Scientist: What chemical problem does this site on the group 2 bacterial Ig-like domain of Bifidobacterium longum pose?

Colleague: Its strands and loops mix small hydrophobic side chains with acidic groups, lysines and exposed backbone. A binder has to cover the nonpolar patches while compensating polar groups for the water it displaces.

Scientist: The target sequence is: MPAFYAGKRVGKPLLNGHTYNALFNGKLVWPLDRDTVVSIEITDDKGKPLPKSLAVSGTLKLGAKATYADGHVGDLLTTKDVTFTSRDTSTATVSGNTLTWRHGGTILVTATVNGFTSAAASIASA

The starting antibody Fv is: VH: QVQLQQSGPDVVRPGVSVKISCKGSGYTDDIIFFHWVKQSHAKSLEWIGVINLIFDSTKYNQKFKGKAAITVDKSSSTAYLELARLTSEDSAIYYCASLGLSGGFDYWGQGTSVTVSS VL: DIVLTQSPATLSVTPGDSVSLSCRASQTVSNVLHWYQQKSHESPRLLIKYADTLESGIPSRFSGSGSGTDFTLSINSVETEDFGMYFCQQNYQAPFTFGAGTKLELK

Modelled complex:
């Protein structure tokens, strides 16, 4: 049973999301605040801010920091428990956490943790 | 870009309650959390608790359970801290702080002085 | 509760000196440790987030390092405007906690 107001759910998928902890007697159990992601910052794989630009011949390893509904921030996520997505794979691809250009331009990337998808982060070629 | 404006100072007698307000303005759509922090003697900082604006749920420091109650009016972007059964140990400056997208407490209110005197 | 121990409690310096302030956590906080400056009669101001990331608008003479349990705030060539209190804070695990602070003062 989704919890949302005005037809918009902030930070969580509906009933078929994978952020819920368990079913009990066939009913969905609402996840604890400490397990519920409400914000993600996309970083490099050392947790530092993304560069605004990246050389066309370069690669970038991505990371993500998730903030949970109780206000805590989890461990840096790089290759496990996170999915990074390029919004235009003809411009740049992400394999695991590694961003690689196909050709120069500007790329938007997102991170998904526990069914929550971040705001897009932008990187331009240099 | 976010500003947090707190209610003015209170001087009160022991045993009463006070309610402090913290109104956000500016890019308030970026505010996900309101935190409350107590500062005794102008140096010791203690986290009281947090309310998240997504679920209206709270998390308290166990030390302040039964003392503090945190609420929010989302339509006005205003958080409240109510302190019950005040004693001289509750005399402090109380700050609200917000956590947006960038981690640490980015925005702080100006503080509200509470003085409990008999 | 995660205890943050700051040292020294007071650091007396002359403008132009370079200094380091220590924060030690009783258990790992990963890199989820932030540094604040508080000048007299002011609210705290965020300086460094996530151990080493300088907040926008903060002078580059400030830097941070560390991870896990041992963290350092460094000020290269202290200026007179830098005197005040410095706090570390973690929000890796609730209850979130602050160190007791280091006072930076004129020698």
């Amino acid at each position: 049973m989704p919890a949302f107001y005005a037809g918009k759910r902030v930070g969580k998928p509906l009933l078929n999301g994978h952020t819920y902890n368990a079913l009990f007697n066939g009913k969905l159990v609402w996840p604890l605040d400490r397990d519920t992601v409400v914000s993600i910052e996309i970083t490099d794989d050392k947790g530092k801010p993304l560069p605004k630009s990246l050389a066309v011949s370069g690669t970038l390893k991505l990371g993500a920091k998730a903030t949970y509904a109780d206000g805590h921030v989890g461990d840096l996520l790089t290759t496990k428990d996170v999915t990074f997505t390029s919004r235009d794979t003809s411009t740049a691809t992400v394999s695991g956490n590694t961003l690689t250009w196909r050709h120069g331009g500007t790329i938007l990337v997102t991170a998904t943790v526990n069914g929550f998808t971040s705001a897009a982060a932008s990187i331009a070629s240099a | 870009q976010v500003q947090l404006q707190q209610s003015g100072p209170d001087v009160v007698r022991p045993g009463v309650s006070v309610k402090i307000s913290c109104k956000g303005s500016g890019y308030t759509d970026d505010i996900i959390f309101f935190h409350w922090v107590k500062q005794s003697h102008a140096k010791s900082l203690e986290w009281i608790g947090v309310i998240n604006l997504i679920f209206d749920s709270t998390k308290y420091n166990q030390k302040f359970k039964g003392k503090a109650a945190i609420t929010v009016d989302k339509s006005s972007s205003t958080a409240y801290l109510e302190l019950a059964r005040l004693t001289s140990e509750d005399s402090a400056i109380y700050y609200c702080a917000s956590l947006g997208l960038s981690g640490g407490f980015d925005y702080w209110g100006q503080g509200t002085s509470v003085t409990v005197s008999s | 509760d995660i205890v943050l121990t700051q040292s020294p409690a007071t650091l007396s310096v002359t403008p132009g000196d370079s200094v380091s302030l220590s924060c030690r956590a009783s258990q790992t906080v990963s890199n989820v440790l932030h540094w604040y400056q508080q000048k007299s009669h002011e609210s705290p101001r965020l300086l460094i987030k996530y151990a080493d990331t300088l907040e926008s608008g903060i002078p580059s003479r400030f830097s941070g390092s560390g991870s896990g349990t041992d963290f350092t705030l460094s000020i290269n060539s202290v200026e007179t405007e830098d005197f005040g209190m410095y706090f570390c804070q973690q929000n890796y695990q609730a209850p979130f906690t602050f160190g007791a602070g280091t006072k930076l003062e004129l020698k």

How should I read the results?

Colleague: Every structure and binding effect here is computed, not measured. Numbering is sequential along each chain. Binder residues carry VH or VL, and all others belong to the target.

Scientist: What comes of VH F55L, VH S57V and VL Q93N?

Colleague: Predicted affinity decreases sharply. In CDR-H2, valine cannot keep serine's hydrogen bond to D33, and leucine only grazes T36 and A69, where phenylalanine packs. The pose shifts and VH I54 leaves V38. The starting design remains the running best.

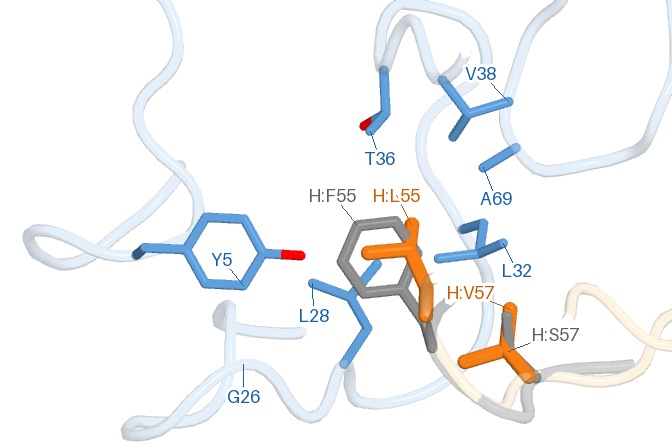
VH F55L and VH S57V near L32, T36 and A69, with the old binder laid onto the new pose, old side chains gray, new ones orange and target residues blue. Only one of the repeated predictions is pictured each time, with dashes for its possible hydrogen bonds; some don't hold up in repeat predictions, and the text doesn't count them.

Scientist: And VH F55L and VL Q93N with VL A94T?

Colleague: The predicted effect is positive, making this the running best. In CDR-L3, threonine rests against D70, whereas alanine has no steady contact. VH L55 packs against T36, and VH N52 against A69. Both trials share two substitutions, so the difference lies in keeping VH S57, adding VL T94, or both.

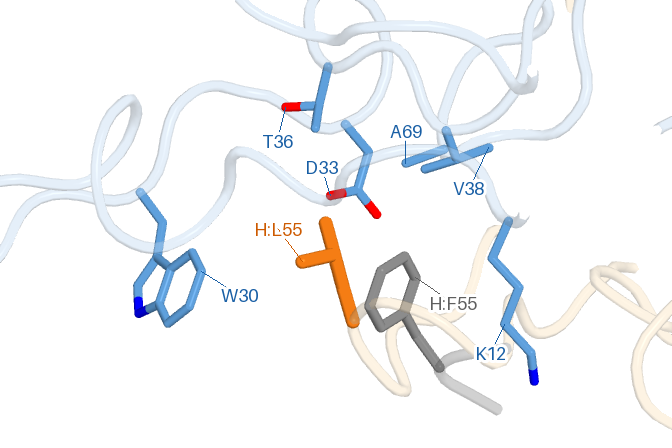
VH F55L beside T36, V38 and A69.

Scientist: What about VH N52S, VH L101R and VL Y92F?

Colleague: They are predicted to weaken binding and are dropped. The shorter serine loses asparagine's hydrogen bond to the A69 backbone. Phenylalanine still lies against D75 but lacks the hydroxyl that bonds to it. Arginine, like leucine, only brushes E41.

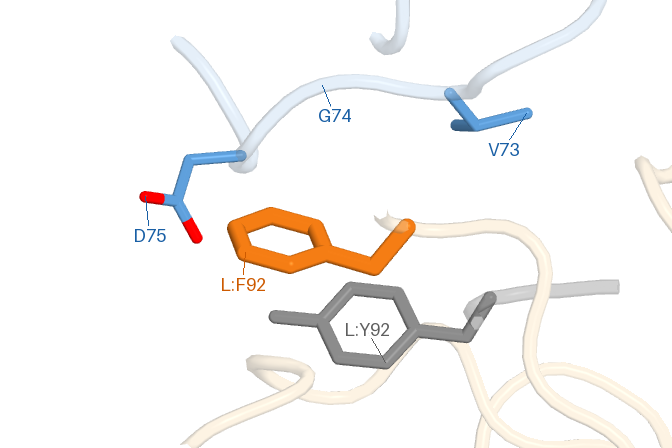
VL Y92F with V73, G74 and D75.

Scientist: How do VH S102T, VL Y92K and VL T94P fare?

Colleague: They are expected to reduce affinity, so the running best stands. Lysine replaces tyrosine's hydrogen bond and packing at D75 with a salt bridge, while proline contacts H72 instead of D70. The new threonine hardly reaches E41. Perhaps the charge pair cannot repay the lost contacts.

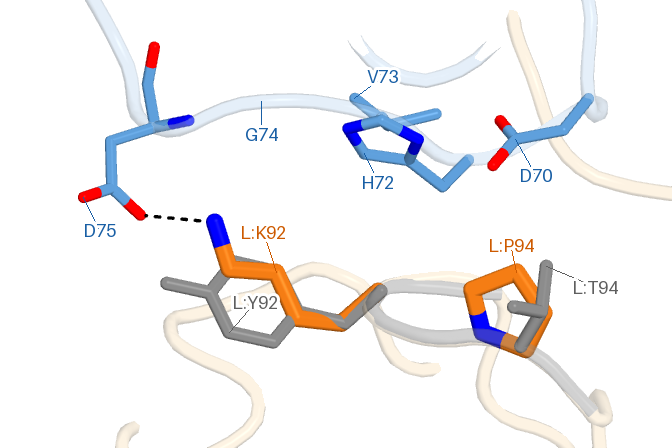
VL Y92K and VL T94P near D70, H72 and D75.

Scientist: What happens with VH N52L, VL Y50R and VL N91H?

Colleague: The predicted effect is strongly negative, and none is kept. No reliable pose emerges, so the new contacts are unknown. The original asparagines bond to the target backbone and the tyrosine covers K65 and V73; disturbing them may undermine docking.

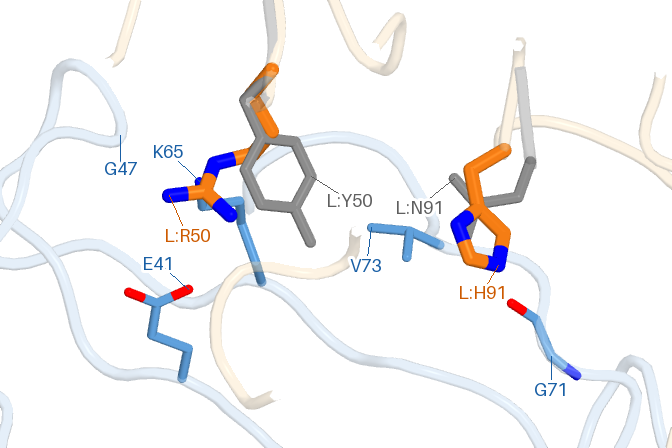
VL Y50R and VL N91H near K65, G71 and V73, with the variant laid onto the earlier pose.

Scientist: And VH D30N, VH L99T and VH L101I?

Colleague: Predicted affinity increases, and all three carry forward. In CDR-H3, isoleucine packs against I40 and E41, where leucine merely grazes E41. The other two new residues make no steady contact, so isoleucine is a plausible contributor, though not an isolated one. Meanwhile VH L55 moves from T36 to V38, and VH N52 loses its A69 packing.

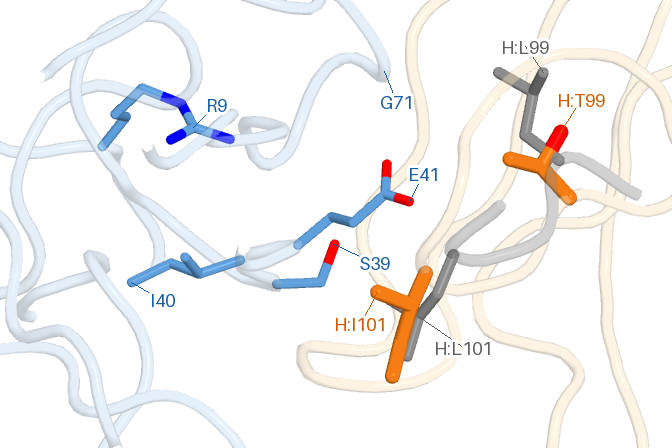
VH L101I and VH L99T with I40, E41 and G71.

Scientist: What follows from VH L55K, VH F105M and VL N31D?

Colleague: This set is predicted to strengthen binding and becomes the running best. Lysine trades leucine's V38 contact for a salt bridge to D33 and packing against T36. In CDR-L1, aspartate pairs with K65, where asparagine has no steady partner. Methionine, like phenylalanine, stays off the target. Elsewhere, VH S102 bonds to E41, VH I32 meets S39 and VH N52 regains its A69 packing, although VL S30 loses a hydrogen bond to D75. Complementary charges probably help.

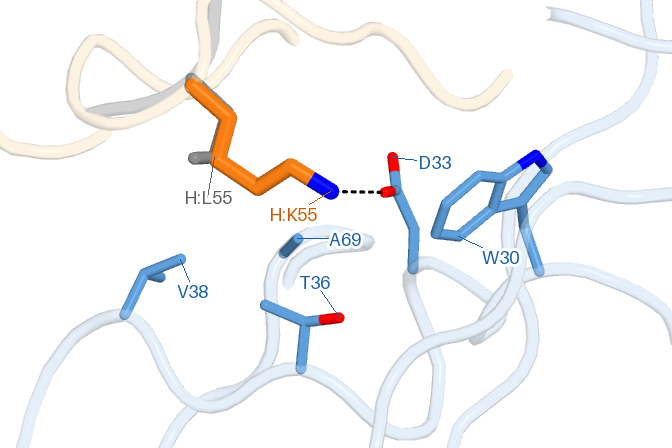
VH L55K near D33, T36 and V38.

Scientist: How about VH S57W, VL N91D and VL Y92S?

Colleague: They are predicted to diminish binding and are set aside. Tryptophan touches a broad patch, including H18 and P31, but D33 loses both the serine hydrogen bond and the VH K55 salt bridge. Aspartate keeps the backbone bond to V73 but not asparagine's bond to G71, and the new serine gives up D75. Added bulk apparently cannot offset these polar losses.

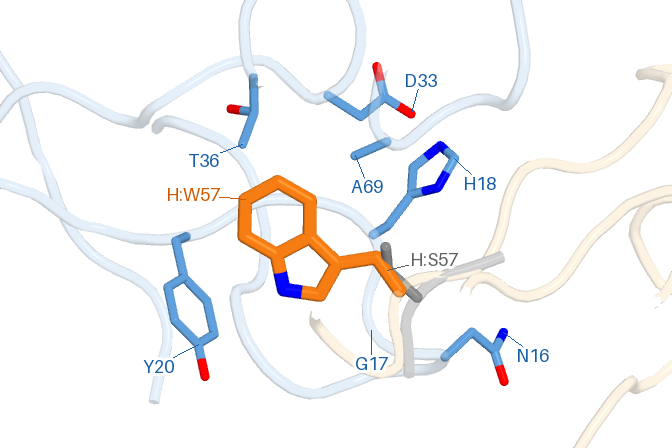
VH S57W among H18, D33, T36 and A69.

Scientist: What do VH F33I, VL Y50D and VL T94K do?

Colleague: Predicted affinity decreases, leaving the running best unchanged. Aspartate pairs with K65 and lysine with D70, but the aspartate also sits near the like-charged E41, which loses its bond to VH S102. In CDR-H1, isoleucine keeps V38 and reaches A69, yet loses the ring's contacts with T67 and G71. Repulsion and altered packing may outweigh the new salt bridges.

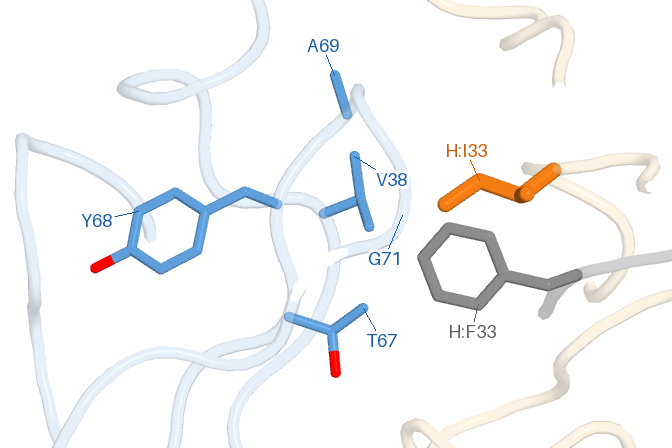
VH F33I with V38, T67, A69 and G71.

Scientist: And VH T58Y, VH S102Y and VL Y92L?

Colleague: These are expected to reduce affinity greatly and are discarded. At E41, tyrosine packing replaces serine's hydrogen bond, while leucine neither bonds to D75 nor packs well there. VH position 58 only skims D33 either way. Depriving both carboxylates of a partner is a likely cost.

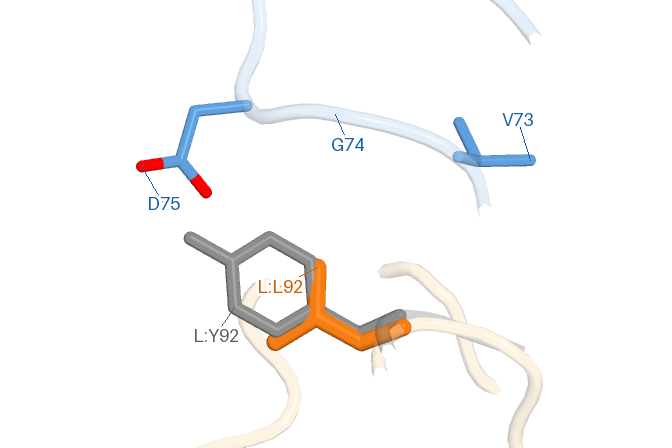
VL Y92L beside V73, G74 and D75.

Scientist: What is the result of VH K55F, VL N93Q and VL T94G?

Colleague: Predicted affinity decreases steeply, so the running best holds. Phenylalanine lies against V38 instead of pairing with D33, and glycine has no side chain to meet D70. VL position 93 has no steady contact before or after. The pose shifts and VH S57 also loses D33, suggesting that these contacts support one another.

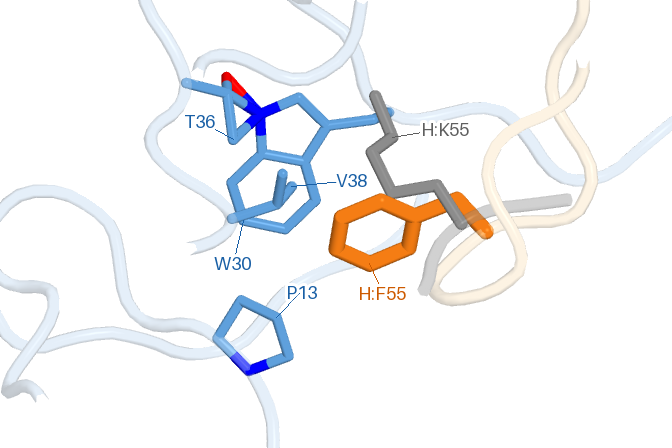
VH K55F near T36 and V38, with the old binder laid onto the new pose.

Scientist: How does the trial of VH V50R, VH I54V and VL N91Y turn out?

Colleague: It is predicted to weaken binding severely and is not kept. Without a dependable pose, contacts cannot explain why. Arginine and tyrosine might crowd the loop around D70 and G71, where VL N91 otherwise bonds to the backbone.

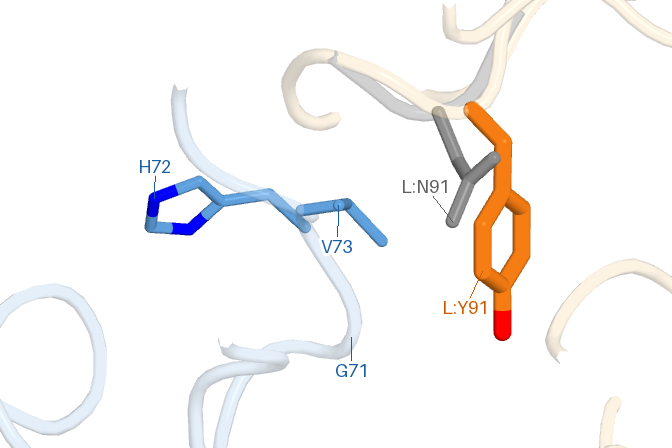
VL N91Y near G71, H72 and V73, with the variant laid onto the earlier pose.

Scientist: What about VH I32N, VH V50Y and VH I54M?

Colleague: The predicted effect is strongly negative, and none carries forward. Tyrosine bonds to the backbone of A69 and D70, where valine barely reaches D70, and methionine preserves the V38 contact. However, packing fades between VH position 32 and S39, VH N52 and A69, and VH K59 and D70. The large ring may displace its neighbours.

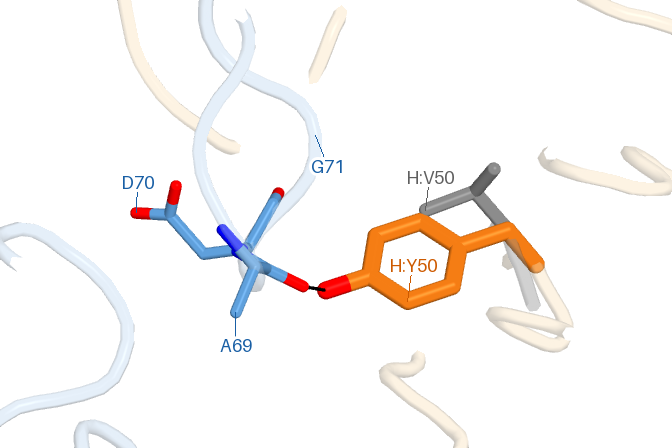
VH V50Y with A69, D70 and G71.

Scientist: And VH S57N, VL S30F and VL Y92H?

Colleague: They are expected to reduce affinity and are left out. Asparagine keeps the D33 hydrogen bond, but the VH K55 salt bridge disappears, as does packing at S39 and A69. Phenylalanine settles against D75, while histidine bonds to the V73 backbone instead of D75. Again, lost bonds to acidic side chains may be responsible.

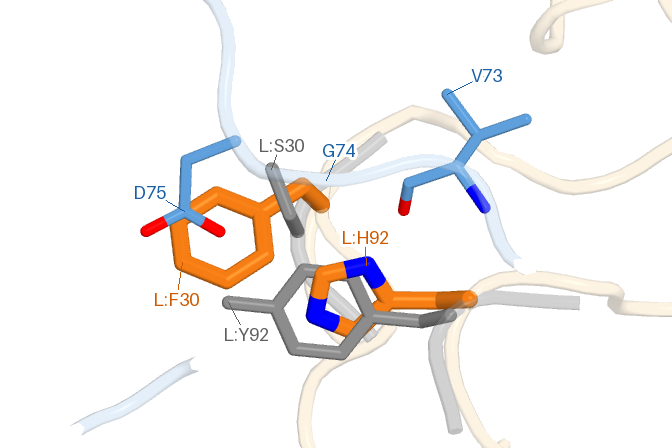
VL Y92H and VL S30F near V73, G74 and D75.

Scientist: Which design is best overall?

Colleague: The one carrying VH D30N, F55K, L99T, L101I and F105M with VL N31D, Q93N and A94T. Together, these are predicted to boost binding greatly over the start, with a confidently modelled interface. Its sequence is: VH: QVQLQQSGPDVVRPGVSVKISCKGSGYTDNIIFFHWVKQSHAKSLEWIGVINLIKDSTKYNQKFKGKAAITVDKSSSTAYLELARLTSEDSAIYYCASTGISGGMDYWGQGTSVTVSS VL: DIVLTQSPATLSVTPGDSVSLSCRASQTVSDVLHWYQQKSHESPRLLIKYADTLESGIPSRFSGSGSGTDFTLSINSVETEDFGMYFCQQNYNTPFTFGAGTKLELK

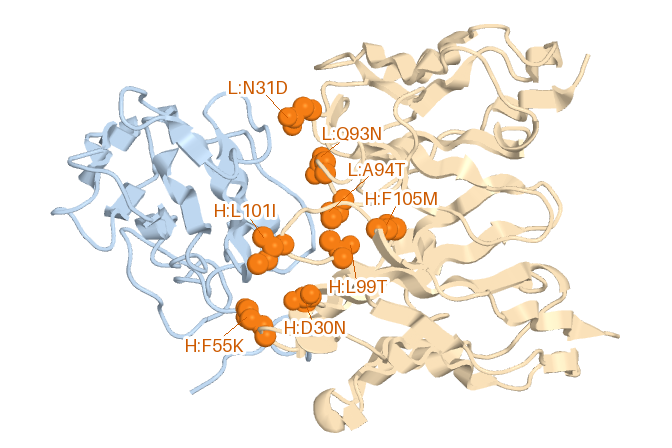
The final complex, with the target pale blue, the binder pale orange and side chains that differ from the start as orange spheres.

Scientist: So what does this target want from a binder?

Colleague: Since substitutions come in groups, each position's role is an inference. The predictions favor asparagines at VH 52 and VL 91 to bond with the backbone of the loop from A69 to V73, surrounded by aromatic packing from VH F33, VL Y50 and VL F96, and branched side chains at VH I32, VH I54, VH I101 and VL T94.

They also favor partners for the target's charges: VH K55 and VH S57 for D33, VH S102 for E41, VL D31 for K65 and VL D52 for K48. VL Y92 offers D75 both a ring and a hydroxyl, and every trial replacing it lowers predicted affinity. They disfavor bulk at VH 50 or VL 91, an acid near E41, and new contacts that cost existing hydrogen bonds.